A proline at the start of a helix is the landmark of this site, offering a nonpolar ring for a binder to enclose. The target is a helix-turn-helix conjugative transposon-like domain-containing protein from the Terrabacteria group, possibly just one domain of it, and the binder is a nanobody. Every structure and outcome here comes from prediction, and none has been measured.

Target: MTYETVVAATHGDPVAAEEVLEHFDSAIDGLCTHAFVDEGGHTEYGVDTQMKTEMQGRLLTAMLHFKP

Starting nanobody: QVQLVESGGGPVEAGGSLRLSCAASGRTDNLLFLAWFRQAPGKEREFLSVLLWIVSSTSIADSVKGRFTMSRDPAKITVYLQMNGLKPEDTAVYYCAARTNVSGPDVRDYSAYLDWGQGTQVTVSS

Predicted structure:
């Protein structure tokens, strides 16, 4: 991932943001993979999609506040 | 499966304005990108703009920068394309598209999107 892509992502560019999300996707999946109780009360193992969406949002928001 | 319904197209005089709407419904919980494309007769679909839903940021194609802007209403899960200074060359069917996948083609490429609206016709007369 290039410096130019990082700079564009810090300005909210959706094209660059897609590259950032793709670059970190396996790491985010790993952080969001665990046993959890879903809304129906069942224990599930796998990627927690609600948590994943939040982590993606935190990453993008952090990028927007990043100042080199 | 995101369902998309475009509206707001129609005839307009050159120099005029239109605001297109695209309402999203269905499985929208992991919506990442919403985009506007257009297709003029005999031409390929042309990228116009994309909005990153999570942070509400946008990118606009150079060809329409300064005339077109994209925005959203998160309460209605709706995006808009405000088109000003319309020209006969803007005559086309305008499409809304949605993407929930993280990885894939560049978000400016129409092949990056699996969910599409039916389109709304914009006709700009001289």

Numbering runs sequentially along each chain, without an antibody scheme. In the starting model, the binder's F33, V50, L52 and S59 surround that proline, P14. The binder's CDR2 loop also reaches the target's L60 and L64, while CDR3 lies along V15, E18, L21, E22 and D25. Each design edits the parent, the best sequence so far.

## Design 1: a CDR3 serine

S103G is predicted to be helpful. The serine rests against the target's E22, whereas the glycine makes a backbone hydrogen bond to E18, and the binder's I54 gains contact with Q56. Glycine's flexibility may let the loop turn its backbone toward the glutamate. This design becomes the parent.

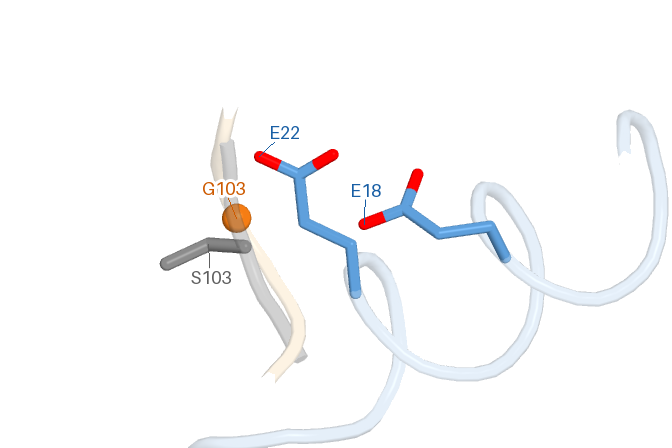
S103G beside the target's E18 and E22, with the old side chain gray, the new one orange and target residues blue. Each close-up shows one of several predicted models, with close polar atoms joined by dashes; some don't hold up in repeat predictions, and the text doesn't count them.

## Design 2: positions 33 and 55

F33E/V55I has a strongly negative predicted effect. In the parent, F33 covers the target's P14 and E18, and V55 meets L64; the variant cannot be placed reliably. Swapping an aromatic ring for an acid beside E18 is the likelier problem, though the edits are not separated.

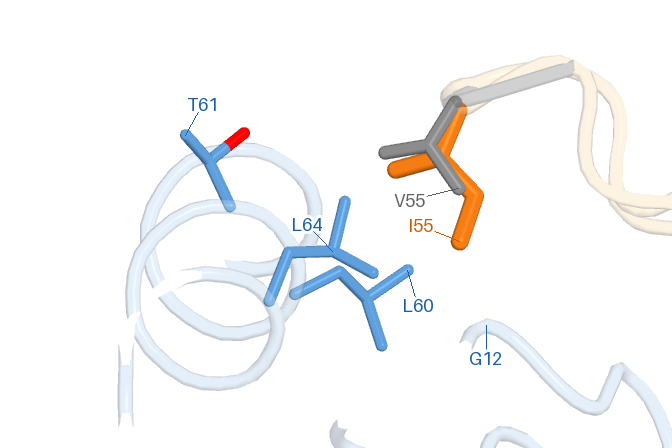
V55I laid onto the parent's pose, near the target's L60, T61 and L64.

## Design 3: two leucines

L32G/L52D is predicted to be very harmful, and no trustworthy complex emerges. The binder's L32 only grazes the target, but L52 sits against P14 and L60. Aspartate there would probably bury a charge between nonpolar groups, while glycine at 32 could loosen CDR1.

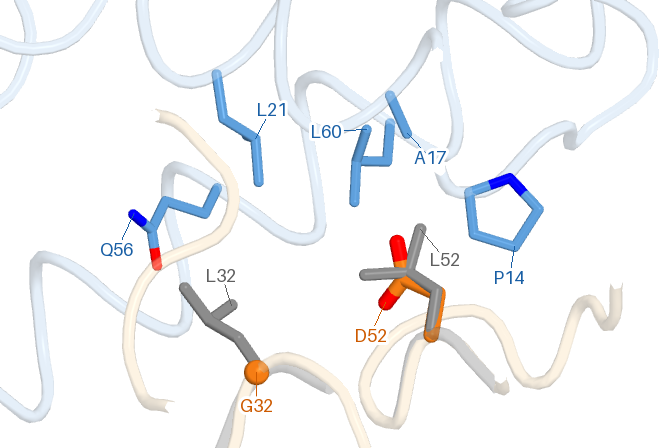
L32G/L52D laid onto the parent's pose, with the target's P14, L21, Q56 and L60.

## Design 4: charges in CDR3

For R99Y/D106S, the predicted effect is sharply negative. The binder's R99 forms a salt bridge with the target's E18, which tyrosine cannot replace, while D106 just brushes V15. The lost charge pair is a reasonable suspect, but the variant gives no dependable pose to check.

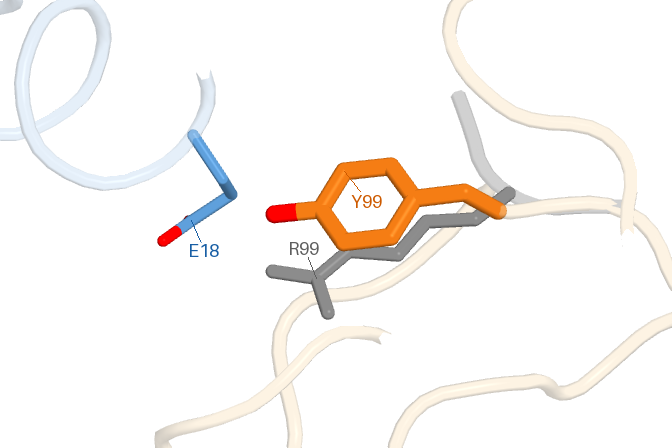
R99Y laid onto the parent's pose, beside the target's E18.

## Design 5: two aromatics

D29Y/S59W is predicted to be highly harmful, leaving the binding geometry unresolved. The parent's D29 skims the target's T49 and T53, while S59 lies directly against P14. Tryptophan may be too large for the space serine occupies.

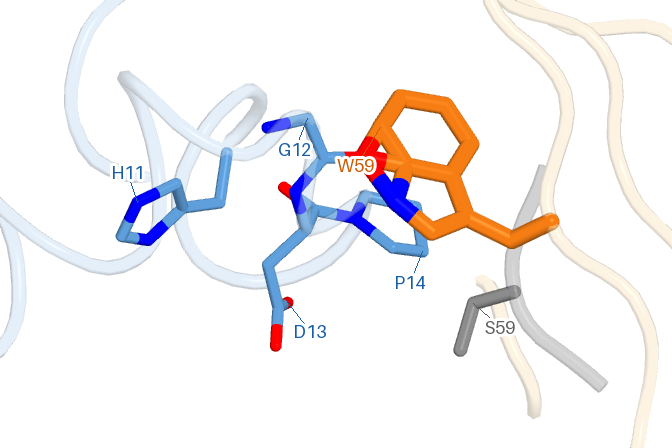
S59W near the target's H11, G12, D13 and P14.

## Design 6: CDR1 substitutions

The predicted effect of D29N/F33L is heavily negative, with no convincing placement on the target. Asparagine removes a charge at the binder's fringe, and leucine replaces the ring covering the target's P14 and E18. As in design 2, the result suggests that position 33 needs a broad aromatic face, without isolating it.

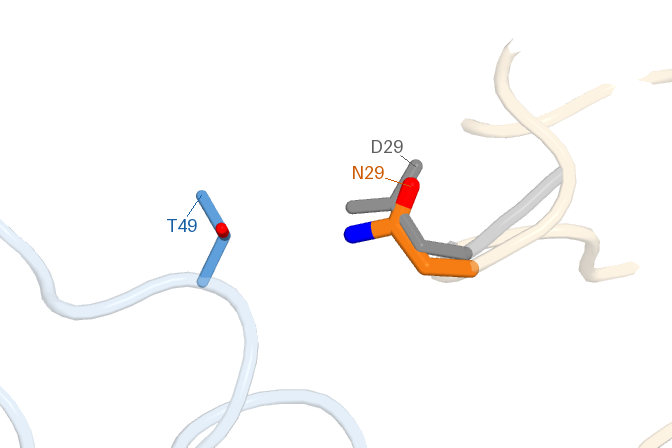
D29N near the target's T49.

## Design 7: one carbon off, one on

I54V/G104A is predicted to be harmful. The binder's I54 touches the target's Q56, G57 and L60, and the shorter valine loses Q56. Position 104 stays at the margin of E18. Reduced coverage may explain the decline, although alanine could also constrain CDR3.

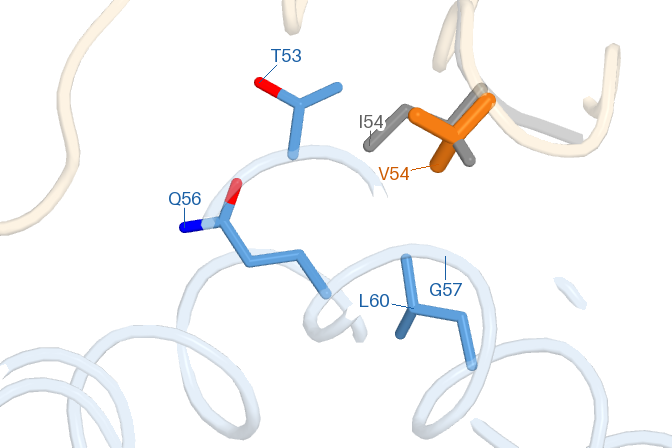
I54V with the target's T53, Q56, G57 and L60.

## Design 8: a CDR3 valine

V107Q alone has a large negative predicted effect. The valine nestles against the target's V15 and E18, and with glutamine the model finds no credible arrangement. A compact nonpolar side chain seems to suit this spot better than a longer polar one.

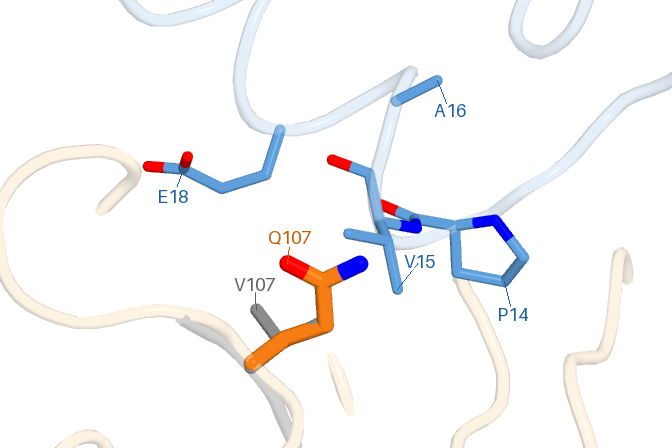
V107Q laid onto the parent's pose, with the target's P14, V15 and E18.

## Design 9: charges in CDR2

L52R/I54E is predicted to be severely harmful. Both original side chains lean on the target's L60, with L52 also meeting P14 and I54 meeting Q56 and G57. The variant has no reliable pose, plausibly because charged groups would shed water here without finding partners.

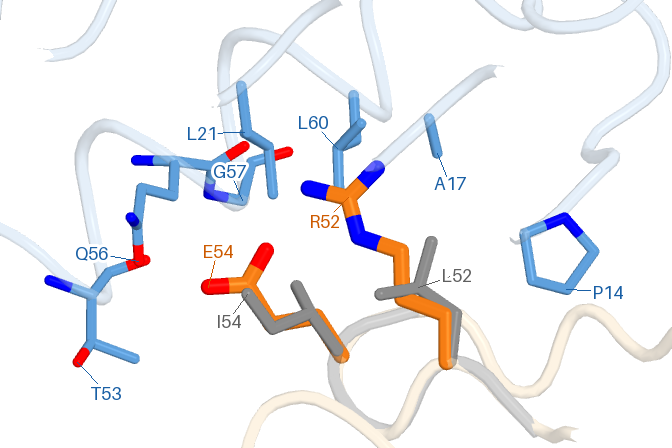
L52R/I54E laid onto the parent's pose, with the target's P14, Q56, G57 and L60.

## Design 10: positions 33 and 57

With F33W/S57G, the predicted effect is positive. Tryptophan keeps phenylalanine's contacts with the target's P14 and E18, reaches L21, and hydrogen-bonds to the P14 backbone, which its ring NH makes possible. Glycine gives up serine's hydrogen bond to the target's G12.

Nearby, the binder's L32, L52 and V55 pick up L21, A17 and L60 respectively, while I54 loses Q56. Tryptophan looks like the main contributor, but it is not tested alone. Both edits enter the parent.

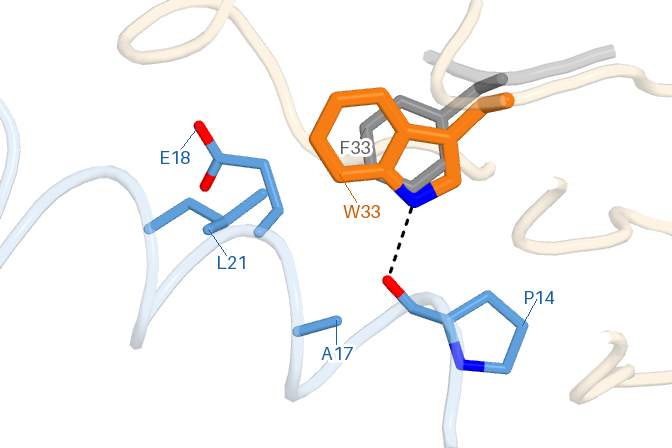
F33W among the target's P14, A17, E18 and L21.

## Design 11: positions 54 and 101

I54L/N101I is predicted to be helpful. The parent's I54 now touches only the target's G57, whereas leucine spans T53, Q56, G57 and L60. The binder's D29 gains a backbone hydrogen bond to T53, and L32 loses L21. Leucine's branching probably fits this helix better; position 101 has no consistent contact either way, though it could act indirectly. Both edits are carried forward.

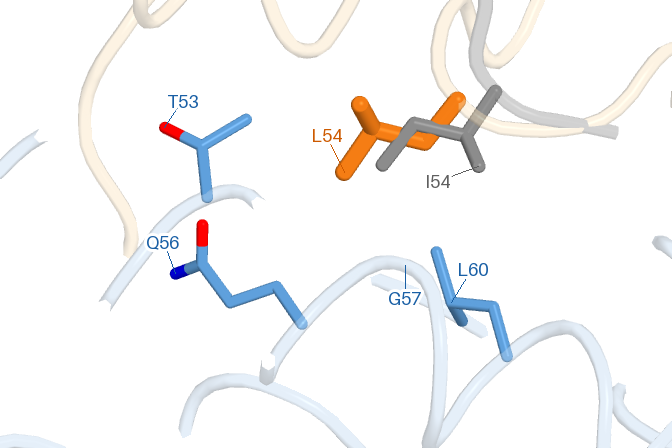
I54L against the target's T53, Q56, G57 and L60.

## Design 12: reshaping CDR1

N30Y/L32G has a markedly negative predicted effect. Tyrosine settles on the target's T53, and glycine loses leucine's faint contacts. The binder's W33 and I101 gain contacts, but D29 loses its hydrogen bond and L52 leaves A17 and L60. Both designs containing L32G fare badly, hinting that this leucine supports the loop's shape.

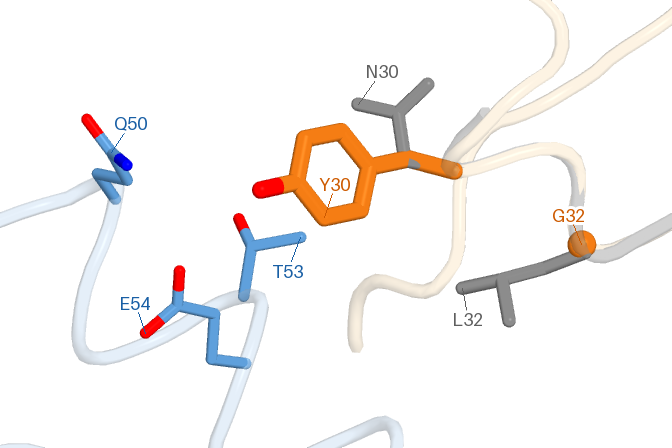
N30Y/L32G with the target's Q50, T53 and E54, the parent laid onto the new pose.

## Design 13: moving a glycine

L52G/G57T is predicted to be harmful. Without its side chain, binder position 52 loses the target's A17 and L60 and scarcely reaches P14. Threonine adds a hydrogen bond to the G12 backbone, but W33 loses its bond to P14. The new polar contact apparently cannot offset an emptied nonpolar space.

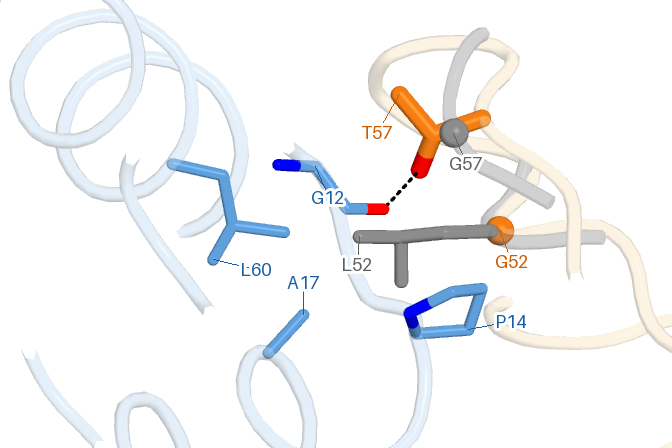
L52G/G57T with the target's G12, P14, A17 and L60.

## Design 14: polar residues in CDR2

For L52H/G57S, the predicted effect is strongly negative, and the pose is too uncertain to interpret. Serine was compatible with the starting complex, so suspicion falls on histidine, a polar ring replacing the leucine among the target's P14, A17 and L60.

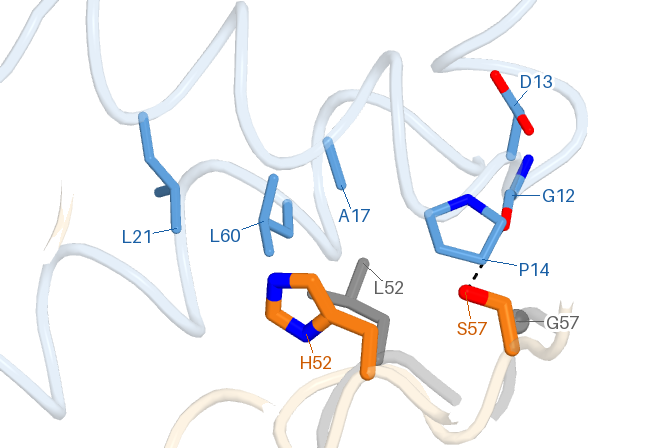
L52H/G57S near the target's G12, P14, A17 and L60.

## Design 15: positions 55 and 57

V55S/G57R is predicted to be harmless, with no net gain. Serine gives up the target's L60, keeps L64 and hydrogen-bonds to the G12 backbone, while arginine bonds to the H11 backbone. Other contacts shift, including loss of the bond from the binder's D29 to T53. Gains and losses seem to cancel, and the parent stays.

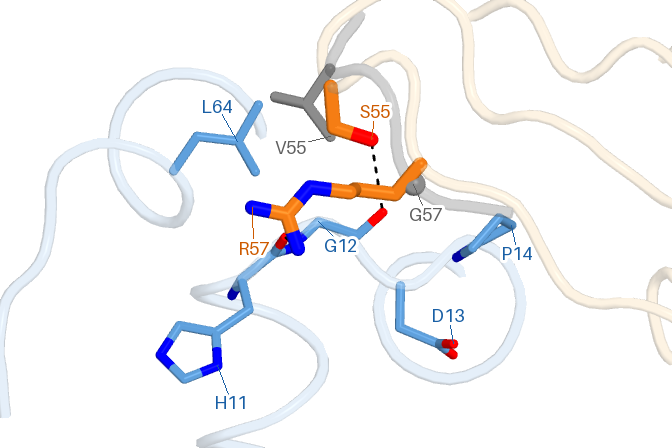
V55S/G57R near the target's H11, G12 and L64, the parent laid onto the new pose.

## Design 16: positions 30 and 55

The predicted effect of N30L/V55I is neutral, so neither edit is kept. Leucine trades a faint touch on the target's T53 for contact with T49, and the binder's L54 loses T53. Isoleucine meets L60 and L64 just as valine does, which strengthens the case against F33E in design 2.

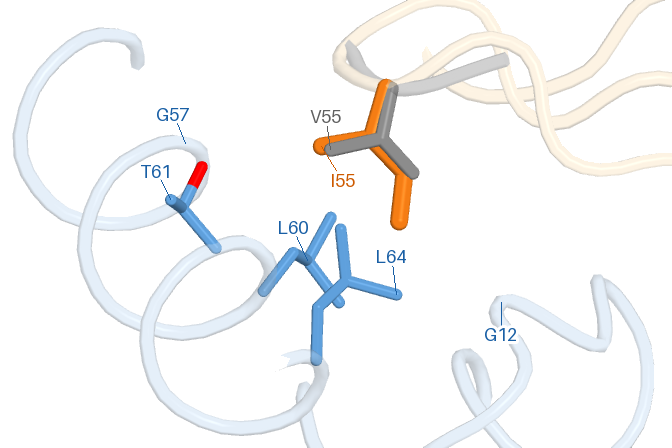
V55I beside the target's L60, T61 and L64.

## Design 17: positions 29 and 55

D29Y/V55I is predicted to be harmless but no improvement, and the parent is unchanged. Tyrosine exchanges the backbone hydrogen bond to the target's T53 for contact with Q50, isoleucine preserves valine's contacts, and L52 loses A17. Tolerance of D29Y points toward S59W in design 5, although the parent differs.

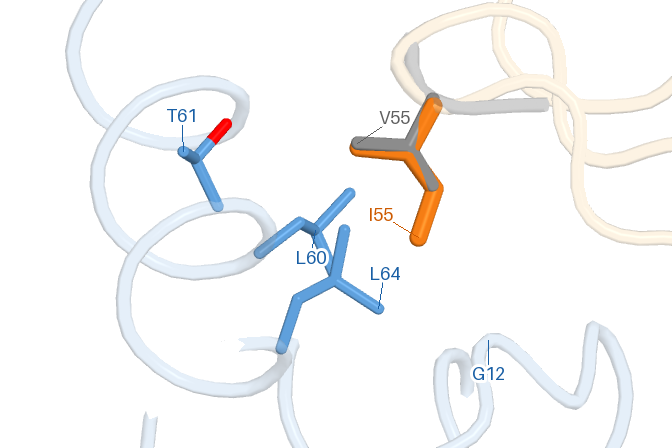
V55I with the target's G12, L60 and L64.

## Design 18: positions 32 and 58

L32F/T58R has a negative predicted effect. Phenylalanine finds no lasting contact, and arginine, like threonine, only skirts the target's G12 and P14. Despite some gains elsewhere, the binder's L52 loses A17 and L60, and D29 loses its hydrogen bond. The edited residues' own contacts do not explain this rearrangement.

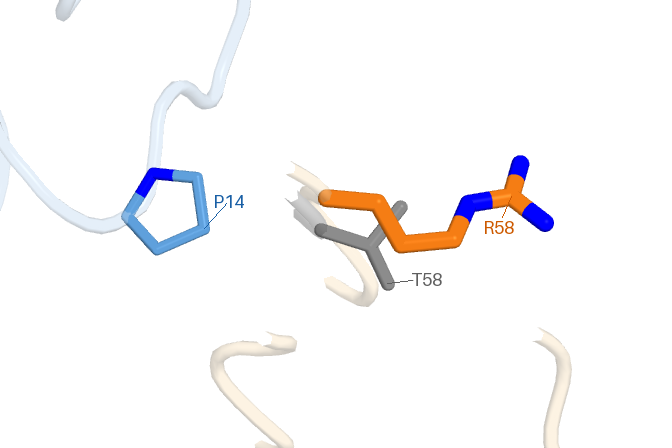
T58R near the target's P14.

## Design 19: positions 55 and 104

V55M/G104H is predicted to be very harmful. Methionine keeps the target's L60 but leaves L64 for T10 and G12, while the binder's L52 loses L60, and D29 and L54 lose their links to T53. Histidine remains marginal to E18. The longer methionine may displace CDR2, though both designs that replace G104 decline, so either edit could be responsible.

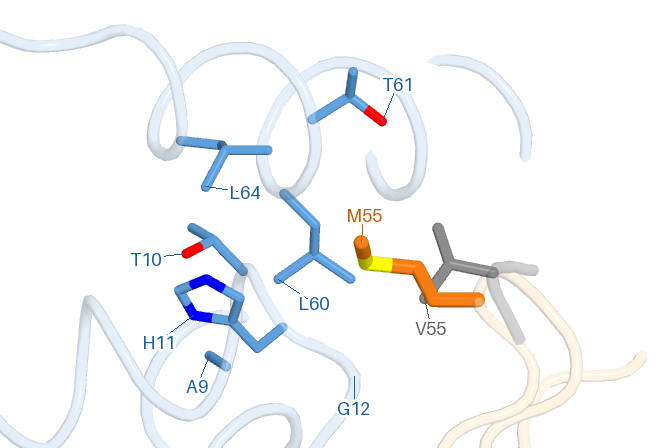
V55M with the target's T10, G12, L60 and L64.

## What the target wants

The best overall is design 11, carrying F33W/I54L/S57G/N101I/S103G. It is predicted to be a large improvement on the start, with moderate confidence in the modelled interface.

Final nanobody: QVQLVESGGGPVEAGGSLRLSCAASGRTDNLLWLAWFRQAPGKEREFLSVLLWLVSGTSIADSVKGRFTMSRDPAKITVYLQMNGLKPEDTAVYYCAARTIVGGPDVRDYSAYLDWGQGTQVTVSS

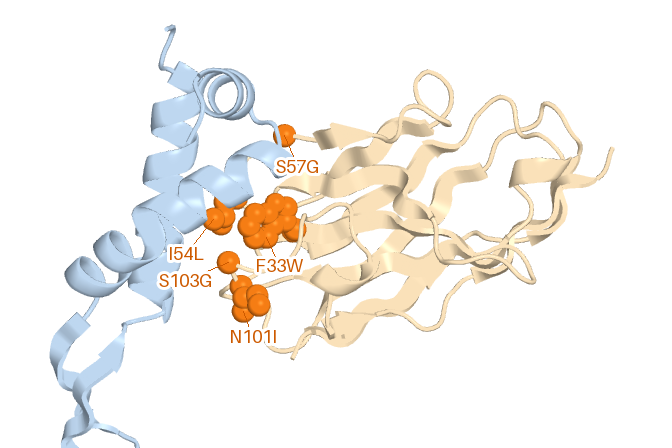
The final complex, with the target pale blue, the binder pale orange and side chains that differ from the start as orange spheres.

The predictions favor nonpolar cover over the target's P14 and L60. On the binder, that means tryptophan at 33, which also bonds to the P14 backbone, leucines at 52 and 54, and probably a small residue at 59. Around the target's V15 and E18, they favor the R99 salt bridge, glycine at 103 for a backbone hydrogen bond, and a compact nonpolar V107. V50, V102 and R108 also make contact but are untested.

Binder positions 29, 30, 55 and 57 accept some variety, though extra contacts there need not help. The predictions argue against charges at 33, 52 or 54, glutamine at 107, and replacing L32, L52 or G104. Apart from S103G and V107Q, these preferences are inferred from paired edits.